# Reading the interface between a minibinder and a DsrE/DsrF-like protein

The target is a DsrE/DsrF-like family protein from Desulfoluna: MTAQQTPFALFAYRQEPGCFIHVLLNGLDLSDKGHPVKIVLEGPATTLLSELESLDAPLPALFKKASDLGLIDGYCLACATKLGAREGAEASGLAPLSDMSGHPSIARYVEKGYTVINF

The starting design is a 72-residue minibinder: FREDEELSEENLRRYFRELIEYLRARGQSELTIEYIRELEPRFLRAARRFERRGDMAEFRRIFFNFLRRYYQ

Predicted complex (target, then binder):
Amino acid sequence: MTAQQTPFALFAYRQEPGCFIHVLLNGLDLSDKGHPVKIVLEGPATTLLSELESLDAPLPALFKKASDLGLIDGYCLACATKLGAREGAEASGLAPLSDMSGHPSIARYVEKGYTVINF
Amino acid sequence: FREDEELSEENLRRYFRELIEYLRARGQSELTIEYIRELEPRFLRAARRFERRGDMAEFRRIFFNFLRRYYQ
Repeated sequence: MTAQQTPFALFAYRQEPGCFIHVLLNGLDLSDKGHPVKIVLEGPATTLLSELESLDAPLPALFKKASDLGLIDGYCLACATKLGAREGAEASGLAPLSDMSGHPSIARYVEKGYTVINF
Repeated sequence: FREDEELSEENLRRYFRELIEYLRARGQSELTIEYIRELEPRFLRAARRFERRGDMAEFRRIFFNFLRRYYQ
């Protein structure tokens, strides 16, 4: 794609709120500027889904905004299962992603033309 | 689009269909069209959540802001 807004897939791996907030800020900023955006939670970041409301502002509001705009593509099923985060992830209403041996495939996004950024 | 129109599930589906037709007419990439199609079920789910919470006014603001990003 050469004439359209570059699409981005943002993979959130780290559980630290200070790392995760940058995924949300950049996702929202890119979306606000007209880029297609998909955010994928994997690894320890999947554990954040069960504790979002207890985290310091502004993170819960940013997540709600990103979620309400449909930017959160889903969470890694295998990671959430291994780390005991499935219940929180299911309560969040996000789709489980499992197309690569139970994990979300980066190739799926790249082959569709997404620029992938790992945080 | 009409900001005073009820955002029923039927009307939300119509807004997405019209947006896709508009984007195709302007030569938008198939990636962009597919991205918009994937958002439809997510917005429908969000509308149900906001309706259950009694907060459809906020959903309307979110949805119409989303549409404005694409209608230029």

The binder meets the target with its second and third helices. Along helix 2, binder L31 and Y35 rest on a patch that includes target P7, P36 and V37, while binder E38 pairs with target K38 and K112. The helix then runs past target D68, L69, G70 and D73. From helix 3, binder I62 lies against target D68, and binder R69 reaches target S31 and D32.

All the structures and binding changes here are computed, not measured. Each variant is one mutation of the best design so far, the incumbent, and is compared with it.

## 1. R49M

R49M is predicted to be unfavorable for binding. In the starting design, this helix 2 arginine forms a salt bridge with target D68. Methionine keeps a long, flexible side chain but has no charge, and the variant cannot be placed reliably on the target. Losing the charge pair is a plausible cause, though there is no dependable structure to check it against. The starting design remains the incumbent.

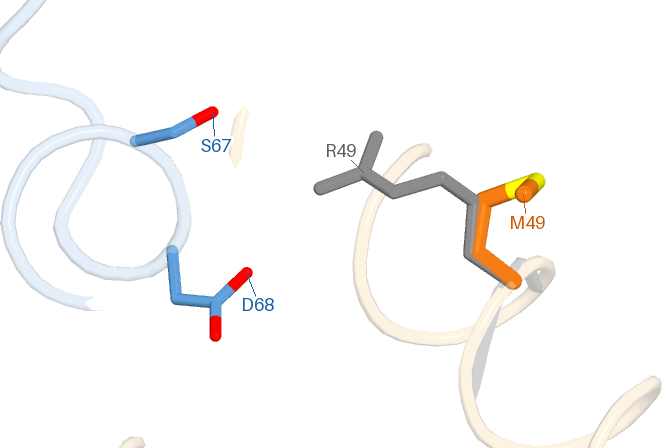
R49M laid onto the earlier pose near target S67 and D68, with the old side chain in gray, the new one in orange and target residues in blue. In every panel, a dashed line is a polar contact in that particular model; the text goes by what most predictions agree on, which may be fewer bonds.

## 2. A46K

A46K is flagged for a possible large gain in predicted affinity. The alanine on helix 2 makes no lasting contact, whereas lysine is long enough to hydrogen bond to the backbone of target S67.

The binder also shifts. Its E58 gains a salt bridge with target K64, and its L31 leaves target G113. Binder R42 trades its contacts with target G70 for a backbone hydrogen bond to D73, while coming near the like-charged target R108. The benefit may therefore come from the new seating as well as from the lysine's own bond. A46K is carried forward.

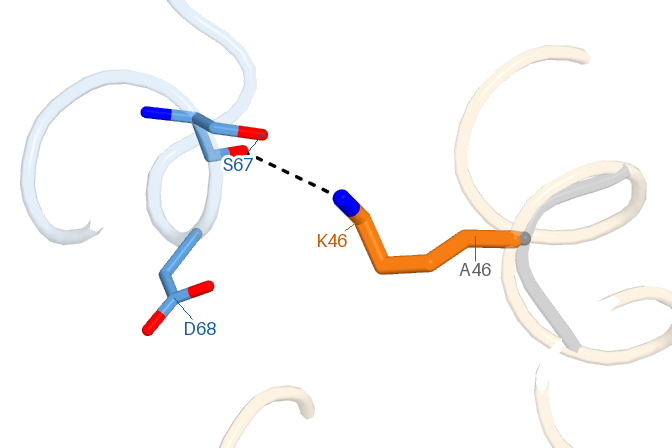
A46K beside target S67 and D68, with the old binder laid onto the new pose.

## 3. F43G

The F43G form of the binder is expected to grip the target far less tightly. F43, on helix 2, only grazes target D68, L69 and G70, yet with glycine there no trustworthy binding arrangement emerges. Such light contacts hardly explain the loss. Glycine removes the whole ring and tends to destabilize helices, so the damage may be to the binder's own structure. F43 stays.

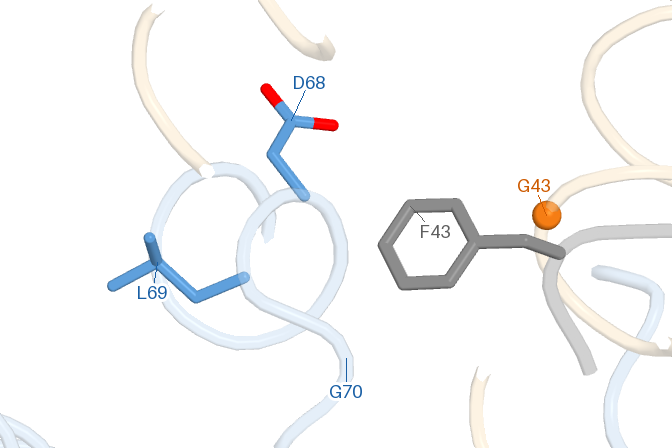
F43G next to target D68, L69 and G70.

## 4. G27E

Under G27E, computed affinity for the target holds about steady. This position lies in the binder loop leading into helix 2, and neither glycine nor glutamate keeps up any contact with the target. The added negative charge seems to have nothing to attract or repel. The incumbent keeps G27.

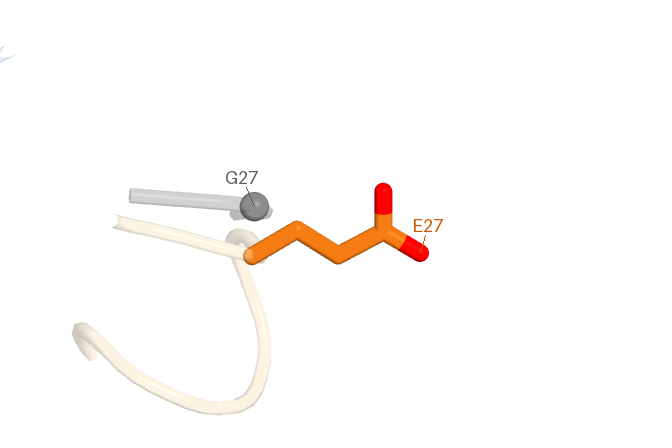
G27E, with no target residue close enough to be drawn.

## 5. T32M

By the calculation, T32M appears to boost binding. The threonine, early in helix 2, only brushes target P36, while methionine settles against it. A proline ring offers a nonpolar surface, and a longer hydrophobic side chain probably covers it better than a short, partly polar one. T32M joins A46K in the incumbent.

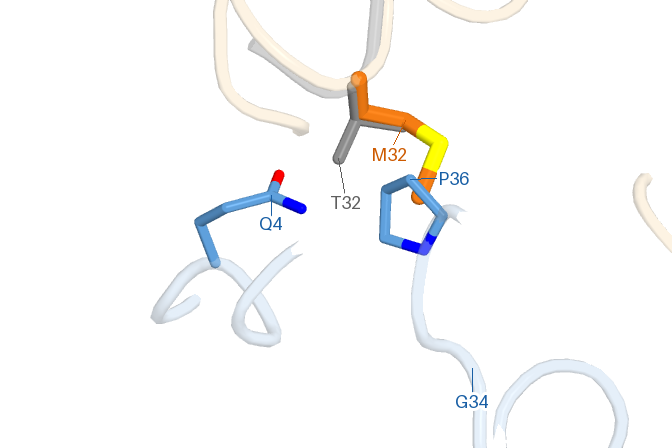
T32M with target Q4, G34 and P36.

## 6. M32F

M32F is modelled as roughly neutral for binding. Phenylalanine rests on target P36 as methionine does, while binder Y35 loses its packing against target V37. Either hydrophobic side chain seems able to cover the proline, and the stiffer ring brings no net advantage. M32 stays.

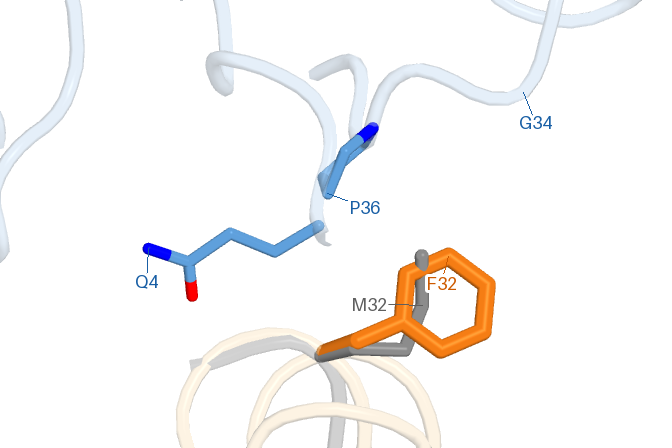
M32F with target Q4, G34 and P36.

## 7. L31S

The prediction flags L31S for a possible affinity loss. In the incumbent, this leucine near the start of helix 2 lies against target P7 and P36. Serine holds on to neither. It is short and polar, so the likely cost is the loss of nonpolar cover over the proline rings. The incumbent keeps L31.

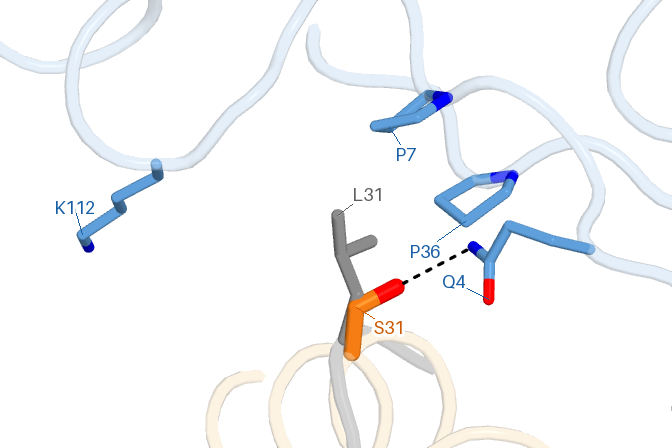
L31S among target Q4, P7, P36 and K112.

## 8. E38Y

The E38Y binder is predicted to hold the target much less tightly. From helix 2, E38 forms salt bridges with target K38 and K112. Tyrosine swaps that carboxylate for a bulky, neutral ring, and the variant's placement becomes uncertain. The missing charge, the added bulk or both could be responsible. E38 is retained.

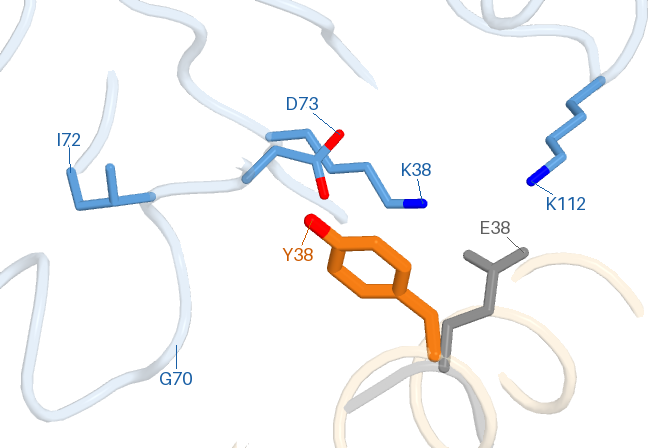
E38Y laid onto the earlier pose, with target K38, G70, I72, D73 and K112.

## 9. I62L

With I62L, modelled affinity goes down sharply. Isoleucine on helix 3 sits against target D68, and so does leucine, so the contacts do not explain the drop. The two residues differ in where they branch, which may matter for the close fit here or for how helix 3 packs within the binder. I62 stays.

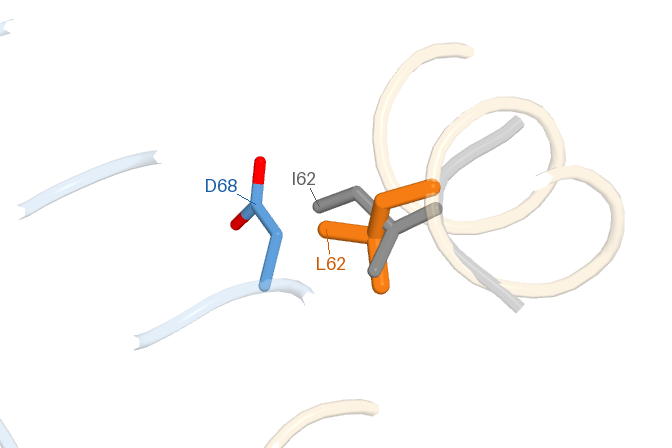
I62L against target D68.

## 10. I62Q

In the prediction, I62Q appears to compromise binding severely. Glutamine keeps the contact that isoleucine makes with target D68 and even adds a hydrogen bond to it. An extra bond need not be a net gain, since polar groups must give up water to form it. Together with the leucine result, this suggests that isoleucine's particular shape matters. The incumbent is unchanged.

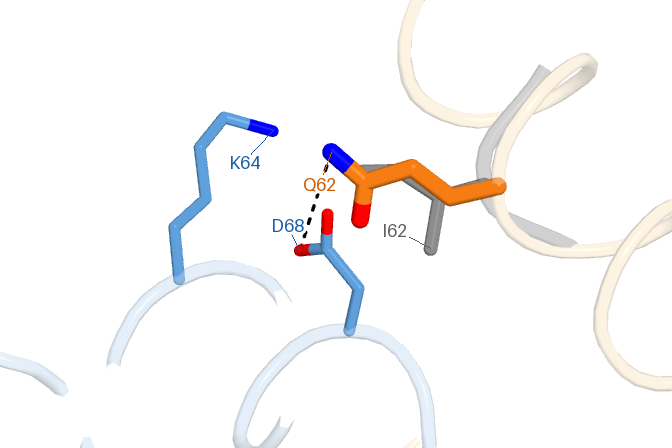
I62Q with target K64 and D68.

## 11. L39A

L39A is computed to be strongly unfavorable for binding. The helix 2 leucine lies on target G70, where the lack of a side chain lets it approach the backbone. Alanine falls short, and the binder shifts.

Binder L31 picks up target G113 and Y114, and binder R42 moves onto G70. However, R42 loses its packing and backbone hydrogen bond with target D73, and binder E38 loses its salt bridge to K112. L39 thus seems to help position the whole helix, and it is kept.

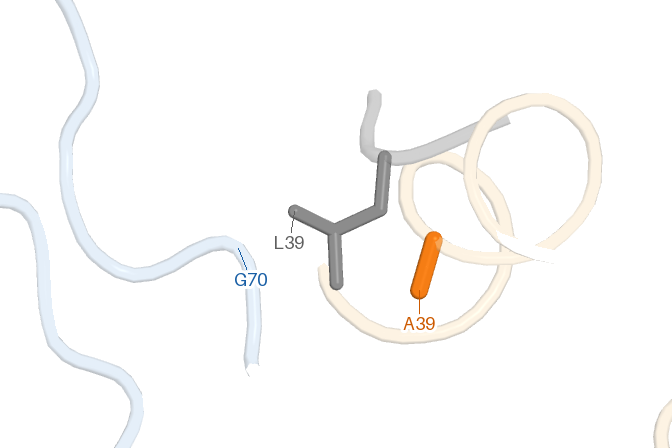
L39A opposite target G70.

## 12. R69Y

R69Y is flagged as possibly making no difference to predicted affinity. The helix 3 arginine hydrogen bonds to target S31, forms a salt bridge with D32 and leans on L69. Tyrosine keeps the L69 contact and hydrogen bonds to the side chains and backbones of S31 and D32.

Elsewhere, binder F66 gains packing on target L69, while binder K46 loses its bond to the S67 backbone. The gains and losses apparently cancel, and R69 stays.

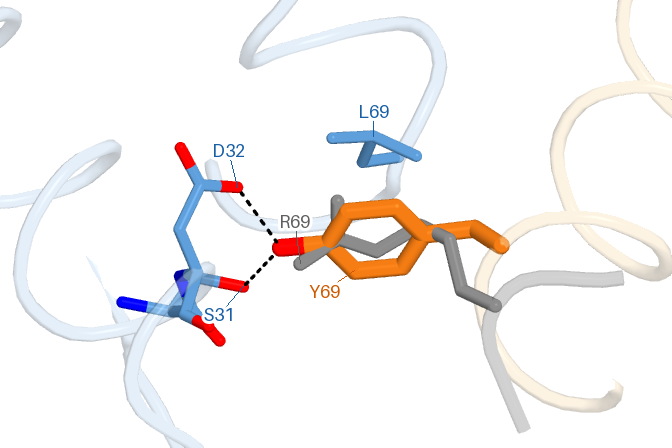
R69Y with target S31, D32 and L69.

## 13. E38Q

The E38Q form is expected to grip the target far more weakly. Glutamine is close to glutamate in size and shape, but it cannot make the salt bridges to target K38 and K112, and no reliable complex is obtained. Bulk is a poor explanation this time, which points to the negative charge as the important feature. E38 remains.

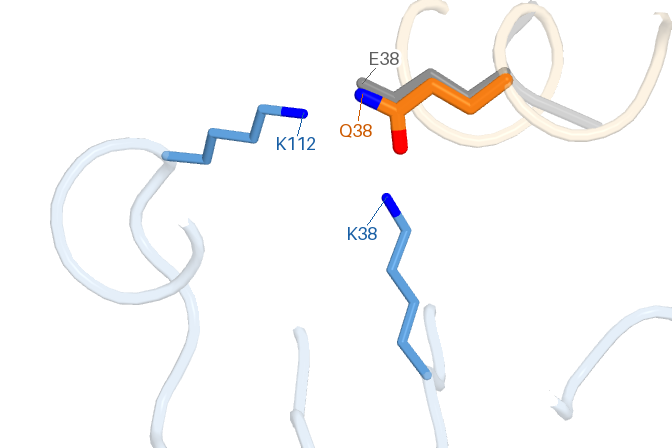
E38Q laid onto the earlier pose beside target K38 and K112.

## 14. R26V

Under R26V, predicted affinity stays about level. The arginine on helix 1 makes only glancing contact with target T2, and valine has no persistent partner. That so large a change in chemistry matters so little suggests the position is peripheral to the interface. The mutation is not carried forward.

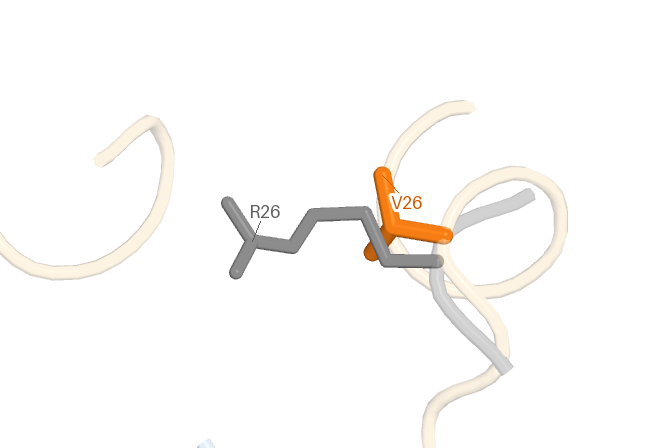
R26V, with no target residue near enough to appear.

## 15. E38L

As modelled, E38L appears to compromise binding badly. Leucine offers a nonpolar surface where glutamate pairs with target K38 and K112, and the binder again has no dependable placement. Aromatic, amide and aliphatic replacements all fare alike, and the simplest reading is that the target lysines need an acidic partner. The incumbent keeps E38.

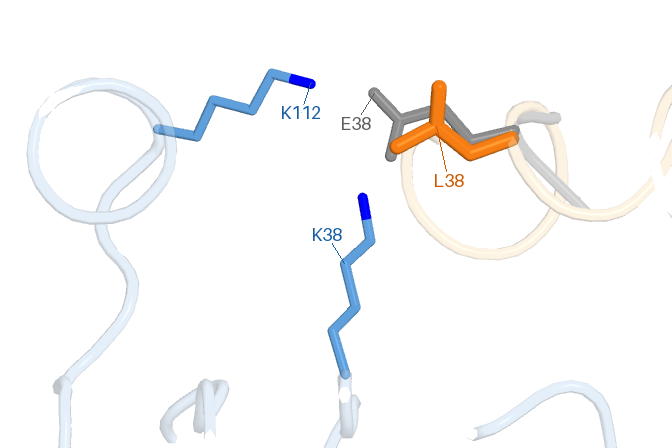
E38L laid onto the earlier pose beside target K38 and K112.

## 16. F66V

F66V is predicted to be about neutral for binding. The helix 3 phenylalanine only skims target L69, whereas the smaller valine packs against it. Binder R42 and F43 also settle onto target G70, while R42 gives up its hydrogen bond to the D73 backbone. This looks like an even exchange, with no evident need for a ring at position 66. F66 stays.

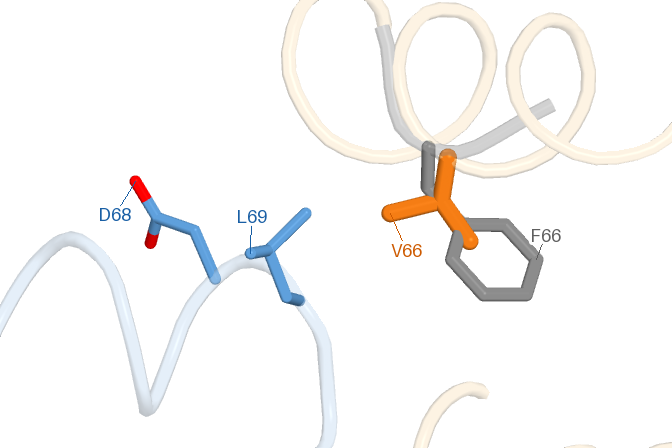
F66V near target D68 and L69.

## 17. R42T

The calculation flags R42T for a possible affinity gain. In the incumbent, this helix 2 arginine looks well connected: it hydrogen bonds to the backbones of target G70, I72 and D73, and it both packs and forms a salt bridge with D73. Threonine retains only a light touch on G70.

Its neighbors adjust, though. Binder F43 now rests on target G70, binder R45 meets A95, and binder R49 moves from G93 to S92. The smaller side chain may let the helix seat better, or spare the cost of pinning down and dehydrating an arginine. R42T enters the incumbent.

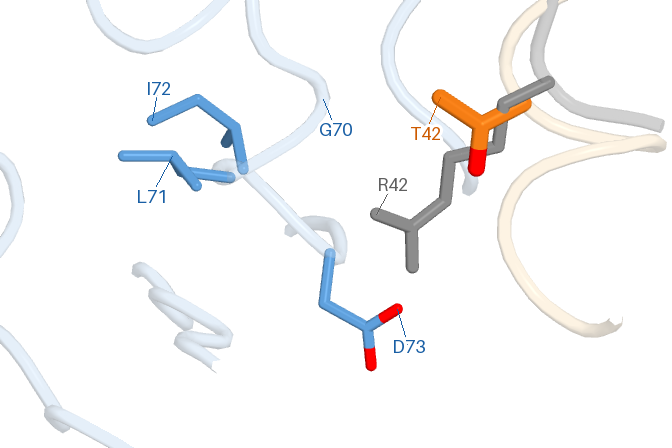
R42T with target G70, L71, I72 and D73.

## 18. I62K

The I62K binder is modelled as gripping the target much less tightly. Lysine preserves the packing against target D68 and adds a salt bridge to it, but also brings positive charge close to target K64. Binder K46 gains its own salt bridge with D68 and loses a hydrogen bond to S67. Repulsion may contribute, but uncharged replacements also fare badly, so losing isoleucine's fit is the more general explanation. I62 stays.

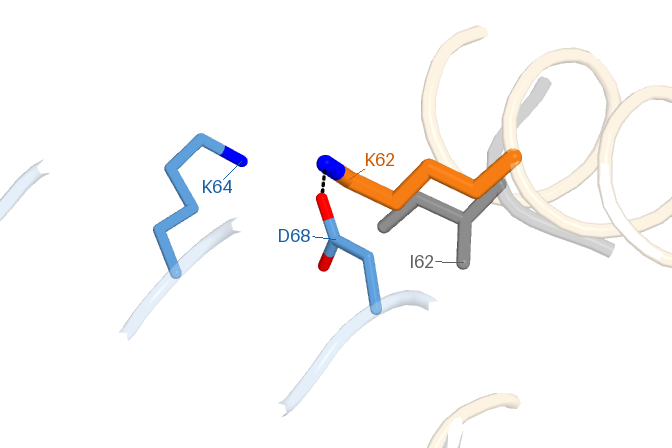
I62K with target K64 and D68.

## 19. I62L

Under I62L, now made alongside T42, expected affinity again falls steeply. Where isoleucine sits firmly against target D68, leucine scarcely reaches it. Binder R45 leaves target A95 for a hydrogen bond to the G93 backbone, and binder R49 also contacts G93. The looser D68 contact is unlikely to be the whole story, because leucine keeps that contact in variant 9 and still does poorly. The incumbent stands.

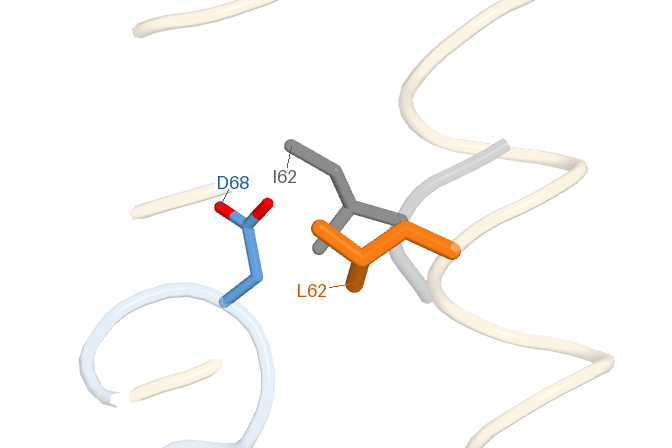
I62L beside target D68.

## The best design and what the target wants

The best design overall carries T32M, R42T and A46K. It is predicted to bind far better than the start, and its interface is modelled with confidence.

Its sequence is: FREDEELSEENLRRYFRELIEYLRARGQSELMIEYIRELEPTFLRKARRFERRGDMAEFRRIFFNFLRRYYQ

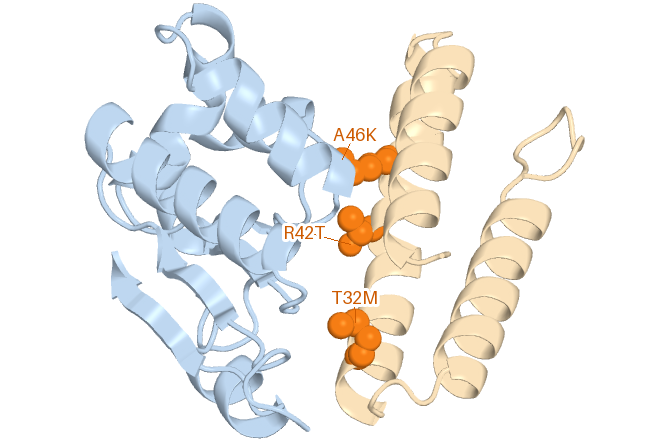
The final complex, with the target in pale blue, the binder in pale orange and the side chains that differ from the start as orange spheres.

At the start of helix 2, the predictions favor hydrophobic cover for the target's prolines: leucine at binder position 31 on P7 and P36, and methionine or phenylalanine at 32 on P36. Binder Y35 lies along target P36, V37 and K38, though no variant tests it. In the middle of the helix, they favor glutamate at 38 facing target K38 and K112, with the large nonpolar L39 and F43 over target G70. Threonine is preferred to arginine at 42. Further along, long basic side chains do well, with binder K46 bonding to target S67 and binder R49 reaching A91 and S92.

On helix 3, the predictions favor isoleucine at 62, against target D68, over leucine, glutamine or lysine. Binder E58 pairs with target K64 but is untested. There is more latitude at 66, which accepts valine, and at 69, where tyrosine can also hydrogen bond to target S31 and D32. The changes tried at binder positions 26 and 27 matter little.

For predicted binding, avoid neutralizing E38, cutting back L31, L39 or F43, or replacing R49 with methionine. Also avoid trading I62 for a polar residue just to gain a hydrogen bond or salt bridge, since at that position the shape of the side chain appears to count for more.